The target is a bacterial phage gp6-like head-tail connector protein.

Target sequence: MYITLEQAKKHLLVDEDFRADDMYILDLIAVAEDSVSKHLDIALDELEVGGTLPPAIIHAMLLMIGNLYANREPVSYGTVVKIPYSYEYLIGLYRKYTIK

Starting minibinder sequence: SFSFAKKVIAAAKNEFDLILVLIALAIRASRGDEEAFNELKEIYEFLKELDEEVKGKLDPKLKRKREKFLKELKELLELVKAEKEEYEAANQ

Modelled complex:
Amino acid sequence: MYITLEQAKKHLLVDEDFRADDMYILDLIAVAEDSVSKHLDIALDELEVGGTLPPAIIHAMLLMIGNLYANREPVSYGTVVKIPYSYEYLIGLYRKYTIK
Amino acid sequence: SFSFAKKVIAAAKNEFDLILVLIALAIRASRGDEEAFNELKEIYEFLKELDEEVKGKLDPKLKRKREKFLKELKELLELVKAEKEEYEAANQ
């Protein structure tokens, strides 16, 4: 595990003494590391420099953890009341895109 | 005119898919891939411009999420640039 609970909580702006989400955040760290490894078909130890991951890669995984943490609340899914389906994503309607 | 960024945004079904693409580009760019760096930069520039076009139409909660994401994406681009430059210096 390359991301510590402390790093994740700092990124999420969760106080270190607030422990209610600790187990959930640890699960999100595991999901982020597994997702990068599996979707990009790369072992994370292949990315290591000096026994750690490069800072940019750590930041990108923290960005993923932040996205997963923010979307925990049901109110952020499928509601048209907040923003019309075609708002800032007018051209963001999905198509599959192959990662090179 | 943002050709690559438009393809990625159109193909991504959610922010998670987009972040996976960002990670792939960040890995490649940090290892000296200039095309990957330019692609990463193009996604940031496109999303920044798109966010400016839709200002005032956003739910405040979603606006804050977009601003935070753009800030974090800008920080990612800065880190990748620094790492790319270090890689290039080490491999001259």

All structures and binding effects described here are computed by a model rather than measured.

## Variant 1: A11S/L58E/E83Q

The binder's Glu83, in helix 4, rests against target Pro54 and Ala56 and hydrogen-bonds to the Ala56 backbone. Binder Ala11 and Leu58 make no lasting contact. There is reason to expect that A11S/L58E/E83Q makes binding neither much stronger nor much weaker, so the starting design stays. The binder shifts and Gln83 touches only Pro54, which suggests the hydrogen bond is dispensable here.

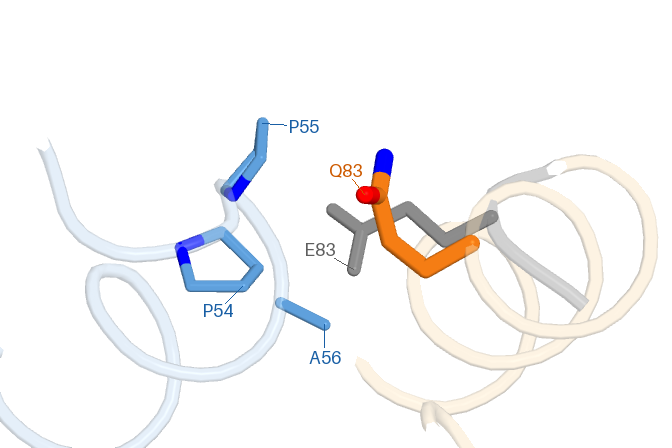
E83Q beside target Pro54, Pro55 and Ala56, with the old side chain gray, the new one orange and target residues blue. Throughout, dashed lines are the polar contacts of just the one model drawn; the description keeps to bonds found in a majority of the models.

## Variant 2: L50Q/L79A/E83D

Let's talk about L50Q/L79A/E83D. It shortens Glu83 and its helix 4 neighbor Leu79, which covers target Pro55, Ala56 and His59, and replaces the noncontacting Leu50. Predicted binding hardly changes, and the variant is set aside. In a shifted pose, Ala79 reaches only Ala56, while Asp83 keeps the backbone hydrogen bond. Binder Val80 now meets Ala56 too, perhaps compensating.

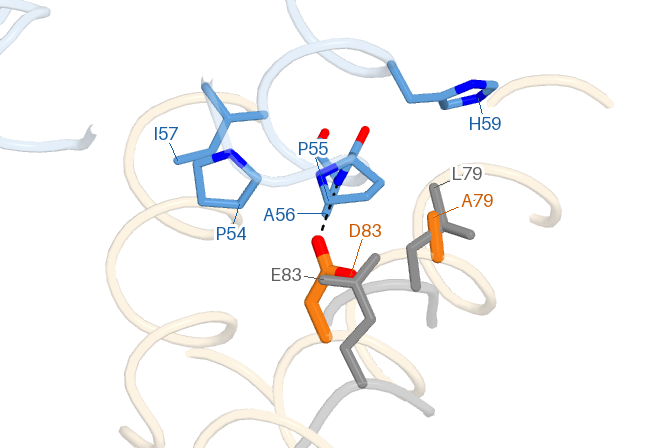
E83D and L79A with target Pro54, Pro55, Ala56 and His59.

## Variant 3: E15M/L62Q/R66Q

Binder Glu15, in helix 2, hydrogen-bonds to target Asn67, while Leu62 and Arg66 in helix 4 have no stable partners. When E15M/L62Q/R66Q is introduced, predicted binding improves, making this the best design so far.

The pose moves, and Met15 lies against target Asn67 and Tyr87, with a backbone hydrogen bond to Glu88. Gln62 and Gln66 reach target Tyr89 and Leu90, respectively. Methionine plausibly suits an aromatic neighbor better than a carboxylate does, though any of the three replacements could contribute.

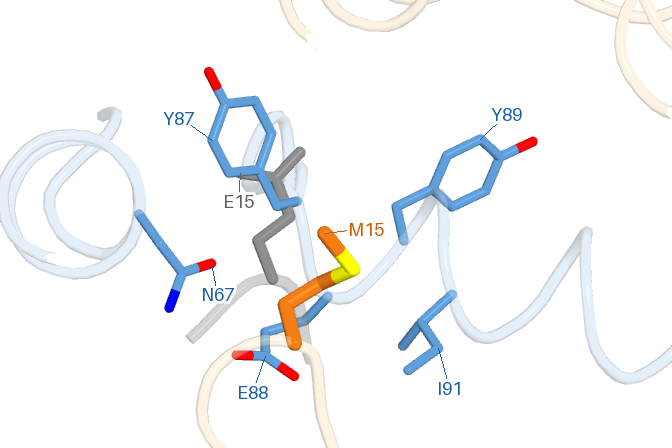
E15M with target Asn67, Tyr87 and Glu88.

## Variant 4: L70I/L79I

Two helix 4 leucines change: Leu70, which has no regular contact, and Leu79, over target Pro55, Ala56 and His59. In the L70I/L79I variant, predicted recognition is poorer than in the best design so far, so both leucines stay. Ile79 keeps the same partners, and contacts elsewhere are both gained and lost, leaving no clear explanation. Isoleucine's lower helix propensity is one possibility.

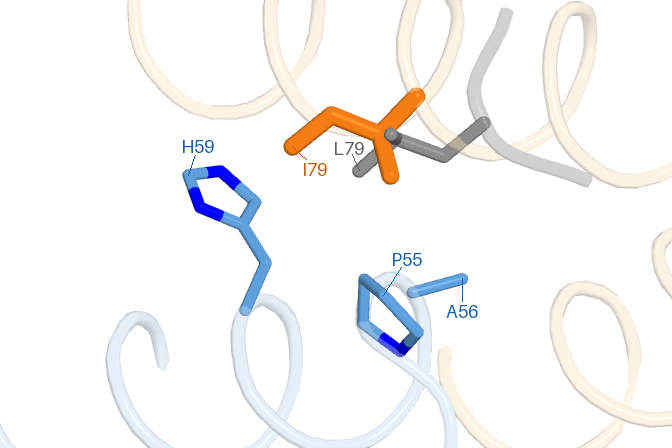
L79I with target Pro55, Ala56 and His59.

## Variant 5: K13Q/L18W/K57R/E72M

Binder Leu18 touches target Ile91, and binder Lys57 hydrogen-bonds to target Tyr97. Glu72 in helix 4 hydrogen-bonds to target His11 and contacts His59 and Leu63, while the binder's loop residue Lys13 is unengaged. The model suggests that K13Q/L18W/K57R/E72M leaves affinity far lower, and the variant is dropped. No reliable pose emerges, so crowding by tryptophan and loss of the acid near His11 are only guesses.

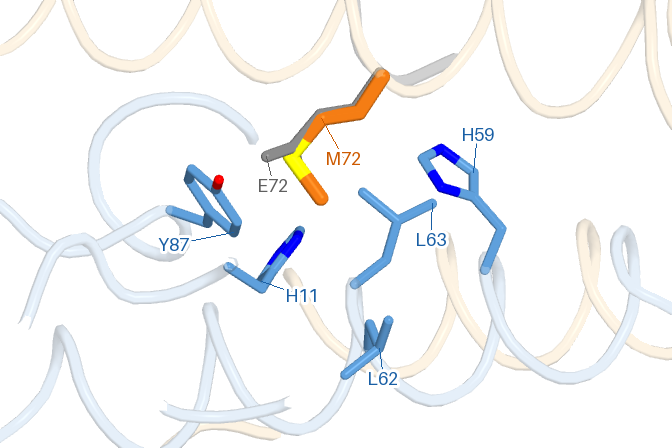
E72M laid onto the earlier design's pose, near target His11, His59 and Leu63.

## Variant 6: A12Y/E72K

Ala12, in a binder loop, grazes target Ile91 and Arg95, and binder Glu72 sits by target His11 and His59. Given A12Y/E72K, the model would expect greatly diminished binding, so neither replacement is kept. The binder moves, leaving Tyr12 without a steady partner. Lys72 still touches His11 but loses the hydrogen bond to it. That site may prefer an acid, although the bulky tyrosine could also be responsible.

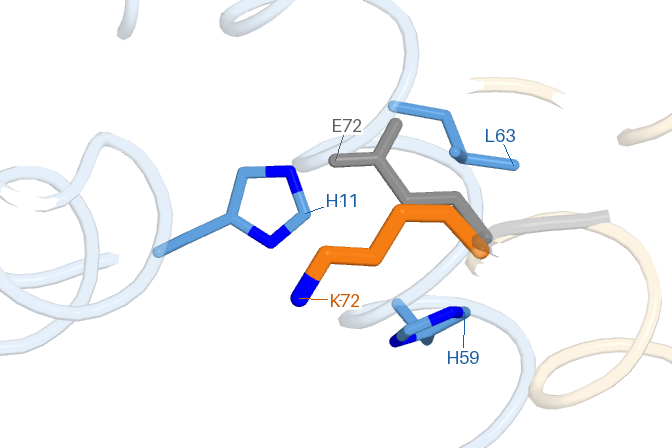
E72K near target His11, His59 and Leu63, with the old binder laid onto the new pose.

## Variant 7: A11Y/I19R/R31L

In binder helix 2, Ile19 nestles against target Leu63, Met64 and Asn67, and Arg31 hydrogen-bonds to the backbone of target Glu46. Binder Ala11 has no consistent contact. There is reason to expect that A11Y/I19R/R31L makes binding much weaker, and it is discarded. The model cannot place this binder with confidence. Burying arginine's charge in a mostly nonpolar patch is a plausible cause, but is not tested alone.

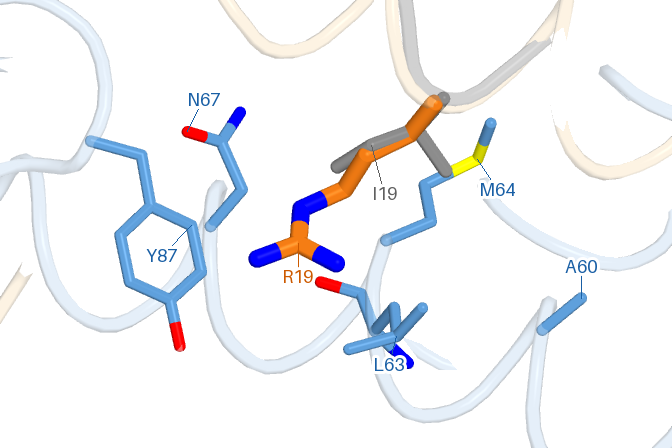
I19R laid onto the earlier design's pose, among target Leu63, Met64 and Asn67.

## Variant 8: A12V/V54I/K65N/E72D

Consider A12V/V54I/K65N/E72D. It revisits binder Ala12, near target Ile91, and Glu72, bonded to target His11. It also replaces Val54 in helix 3, which touches target Tyr97, and Lys65 in helix 4, which hydrogen-bonds to the target's Tyr85 backbone. The combination helps predicted binding and becomes the best design so far.

Val12 settles on target Ile91 and makes a backbone hydrogen bond with Arg95. Ile54 spans target Leu93, Tyr94 and Tyr97, and Asn65 meets target Tyr87. Asp72 retains His59 and Leu63 as partners but loses His11. The gain may come from modestly larger nonpolar side chains covering more of the target's last helix.

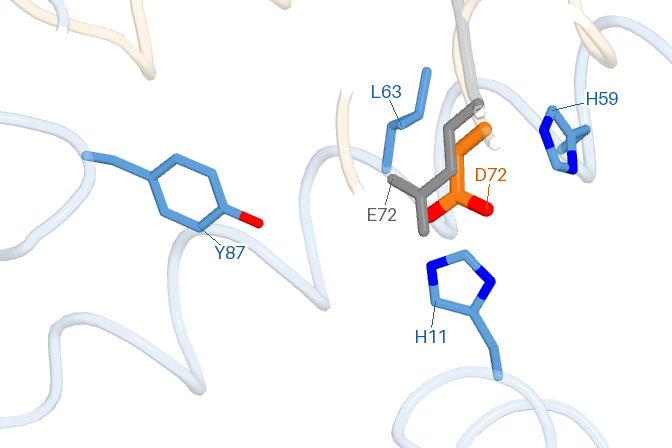
E72D with target His11, His59, Leu63 and Tyr87.

## Variant 9: K68E/E83K

Two charges are reversed in helix 4. Lys68 hydrogen-bonds to the target's His11 backbone and touches its Leu13, while Glu83 bonds to the target's Ala56 backbone. When K68E/E83K is introduced, modelled binding declines sharply, and the variant is rejected. Neither new residue holds a contact. Ala56 lies at the start of a helix, where exposed backbone amides generally favor acids, which could explain why lysine fits poorly where aspartate and neutral glutamine are tolerated. K68E may share the cost.

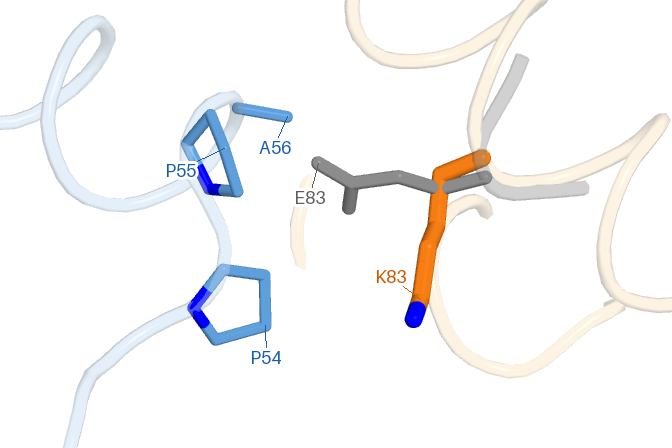
E83K beside target Pro54, Pro55 and Ala56.

## Variant 10: M15N/L58M

Binder Met15 now lies on target Tyr87 and Ile91, and the binder's loop residue Leu58 on target Tyr89 and Leu90. In the M15N/L58M variant, predicted recognition is poorer, so it is not carried forward. The pose changes, with Asn15 only brushing target Asn67 and Met58 brushing target Val75. Binder Ile9 and Val12 lose contacts along the target's last helix. Asparagine is probably too short and polar to stand in for methionine.

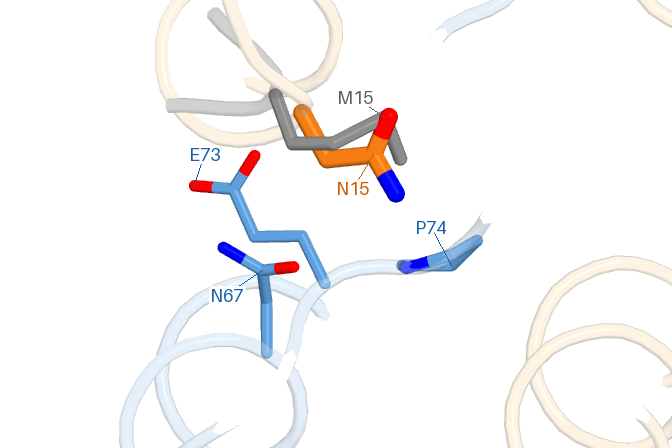
M15N near target Asn67, Glu73 and Pro74, with the old binder laid onto the new pose.

## Variant 11: I19L/K57Q

Binder Ile19 contacts target Leu63, Met64 and Asn67, whereas Lys57 in helix 3 now only skims target Tyr89 and Tyr97. The model suggests that I19L/K57Q leaves affinity higher than before, and this becomes the best design so far.

Leu19 trades Leu63 for target Tyr87. Gln57 lies along target Leu93 and Tyr97, with a backbone hydrogen bond to Tyr89. Binder Ile9, Asn14 and Met15 also gain contacts on that helix, so a closer fit there seems the likely benefit, whichever replacement drives it.

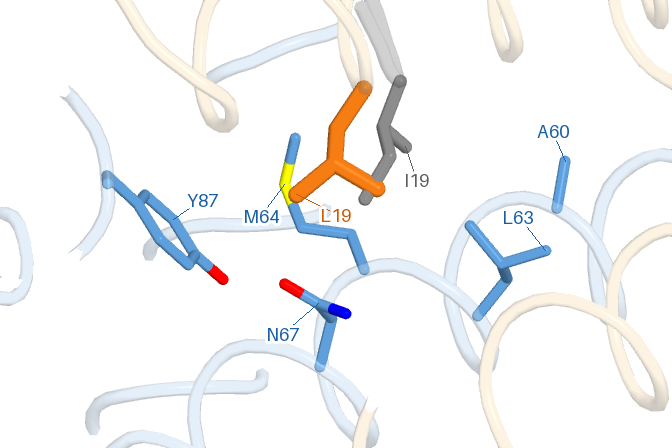
I19L with target Leu63, Met64, Asn67 and Tyr87.

## Variant 12: V12Q/I23M

Binder Val12 holds target Ile91 and Arg95, and Ile23 in helix 2 sits among target Leu40, Ala60 and Met64. Given V12Q/I23M, the model would expect much diminished binding, so both old residues stay. Met23 adds target Val36 and Met61, but the binder shifts. Gln12 bonds to the target's Asn71 backbone, and binder Lys6 and Ile9 lose contacts near the target's C terminus. Losing that grip probably outweighs the extra packing.

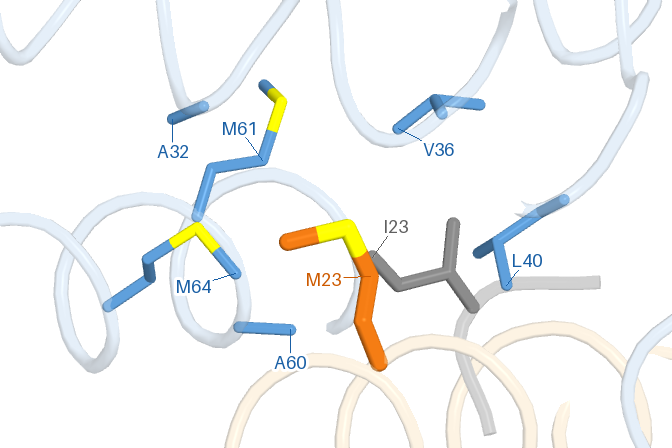
I23M among target Val36, Leu40, Ala60, Met61 and Met64.

## Variant 13: L18Y/K68P/D72L

Binder Leu18 rests on target Ile91. In helix 4, Lys68 just reaches target His11, and Asp72 now hydrogen-bonds to it. There is reason to expect that L18Y/K68P/D72L makes binding far weaker, and it is dropped. There is no dependable pose to inspect, but each replacement carries a risk: tyrosine adds bulk, proline disrupts helices, and leucine removes a polar interaction.

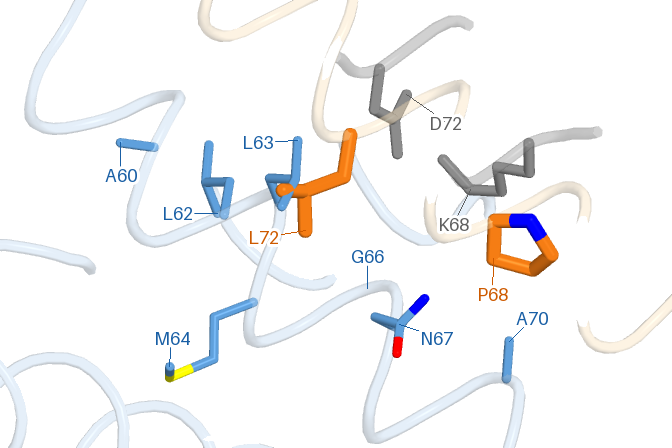
D72L and K68P laid onto the earlier design's pose, near target Leu63, Asn67 and Ala70.

## Variant 14: L19F/L22Y

Let's look at L19F/L22Y, both in helix 2. Leu19 fits against target Met64, Asn67 and Tyr87, while Leu22 lightly contacts target Leu63. The pair badly hurts predicted binding and is not kept. The bound arrangement is too uncertain to read contacts from. Two aromatic rings a helical turn apart may simply overfill the space.

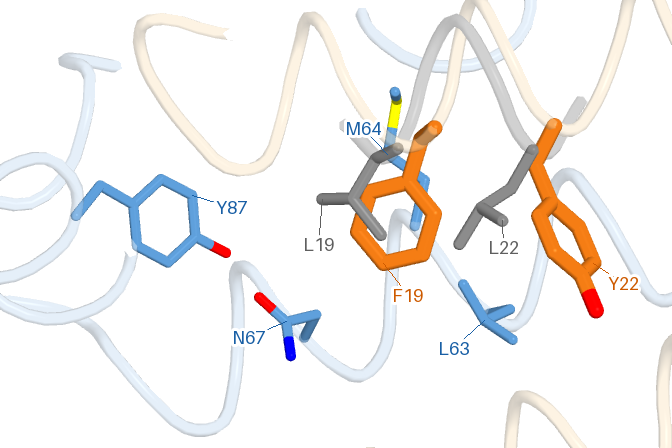
L19F and L22Y laid onto the earlier design's pose, with target Leu63, Met64, Asn67 and Tyr87.

## Variant 15: L20N/I23M/L50I/L73M

Binder Leu20 touches target Ser35, His39 and Met64, and binder Ile23 touches target Leu40, Ala60 and Met64. Leu50 in helix 3 meets target Tyr94 and Tyr97, and Leu73 in helix 4 meets target Leu63. When L20N/I23M/L50I/L73M is introduced, predicted binding holds roughly steady, and the best design so far is unchanged.

Asn20 exchanges packing for a hydrogen bond to Ser35, Met23 again adds target Val36 and Met61, and the other two keep their partners. Since Met23 is tolerated here, V12Q becomes the likelier problem in variant 12.

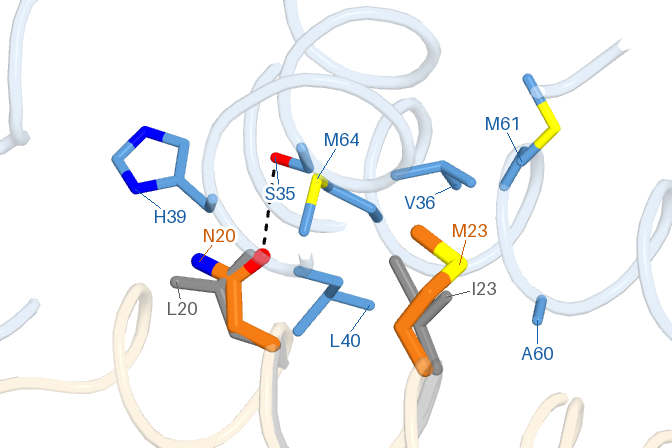
I23M and L20N with target Ser35, Val36, His39, Leu40 and Met64.

## Variant 16: A10W/M15Q/A24P

Ala10 in helix 1 makes a backbone hydrogen bond with target Arg95. In helix 2, Met15 covers target Tyr87, Leu90, Ile91 and Tyr94, and Ala24 touches target Leu40. In the A10W/M15Q/A24P variant, computed recognition is far poorer, so it is discarded. In the altered pose, Trp10 lands on target Ser86 and Leu90, Gln15 bonds to target Asn67, and Pro24 meets target His39 and Leu40. Losing methionine's nonpolar contacts likely matters, and proline may also distort helix 2.

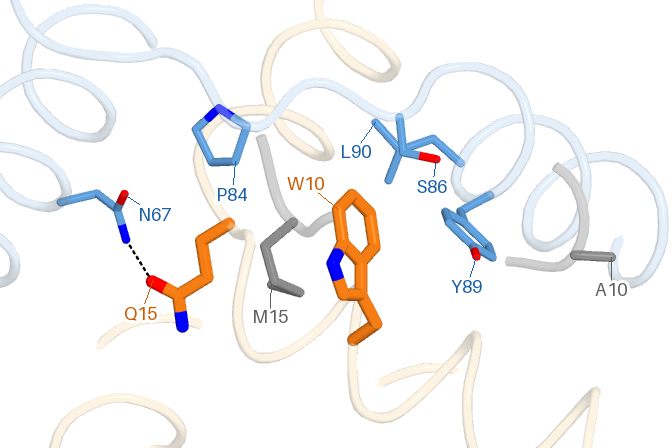
M15Q and A10W near target Asn67, Ser86 and Leu90, with the old binder laid onto the new pose.

## Variant 17: M15E/I23T/L73S

Three nonpolar binder residues turn polar: Met15 on the target's last helix, Ile23 by target Leu40, Ala60 and Met64, and Leu73 on target Leu63. The model suggests that M15E/I23T/L73S leaves affinity lower, and it is not adopted. The pose shifts, and Glu15 keeps target Tyr87 but swaps Leu90, Ile91 and Tyr94 for Asn67 and Tyr85. Thr23 retains its neighbors and adds target Val36, while Ser73 loses contact. Reduced hydrophobic burial is a reasonable explanation.

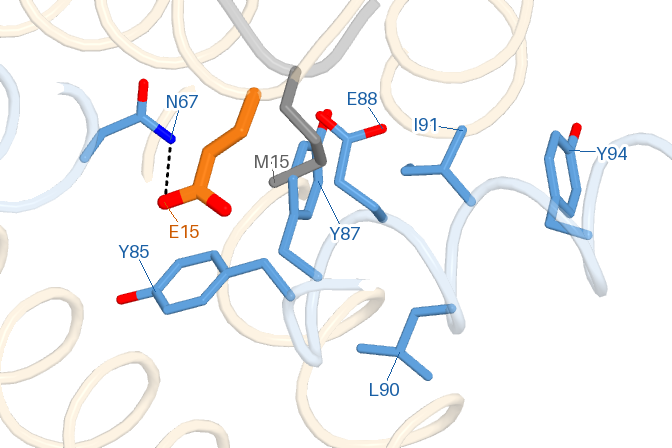
M15E with target Asn67, Tyr85, Tyr87, Leu90, Ile91 and Tyr94.

## The resulting design

The overall best is variant 11, which carries A12V/E15M/I19L/V54I/K57Q/L62Q/K65N/R66Q/E72D. Its predicted binding is far better than the starting design's, and its interface is modelled with confidence.

Final sequence: SFSFAKKVIAAVKNMFDLLLVLIALAIRASRGDEEAFNELKEIYEFLKELDEEIKGQLDPKQKRNQEKFLKDLKELLELVKAEKEEYEAANQ

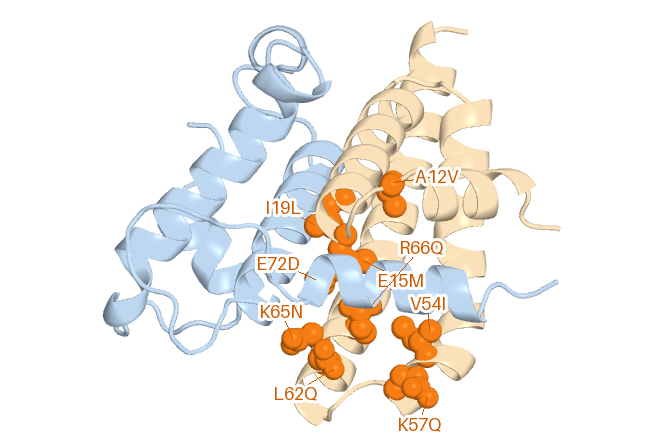
The whole final complex, with the target pale blue, the binder pale orange and side chains that differ from the start as orange spheres.

The predictions favor a binder that covers two largely nonpolar surfaces. On the first, binder Phe16, Leu19, Leu20, Ile23 and Ile27 fill the region around target Val36, Leu40 and Met64, while binder Phe69, Leu73, Leu76 and Leu79 follow the target helix from Leu63 back to Pro55. The second is the target's last helix, Tyr87 through Tyr97, where every improvement adds contacts. It is held by binder Ile9, Val12, Met15, Leu18, Leu50, Ile54 and Gln57.

Because replacements always come in groups, preferences at single positions are inferences. The model appears to favor a compact nonpolar side chain at binder position 12, a long, flexible nonpolar one at 15, and medium aliphatic ones at 18, 19 and 54. It also favors an acid at 72, near target His11, and accepts an acid or glutamine at 83. Positions 20, 23 and 79 allow some variation.

The predictions argue against polar replacements at 12 and 15, aromatic rings at 12, 18, 19 and 22, positive charge at 19, 72 and 83, and proline within the contacting helices.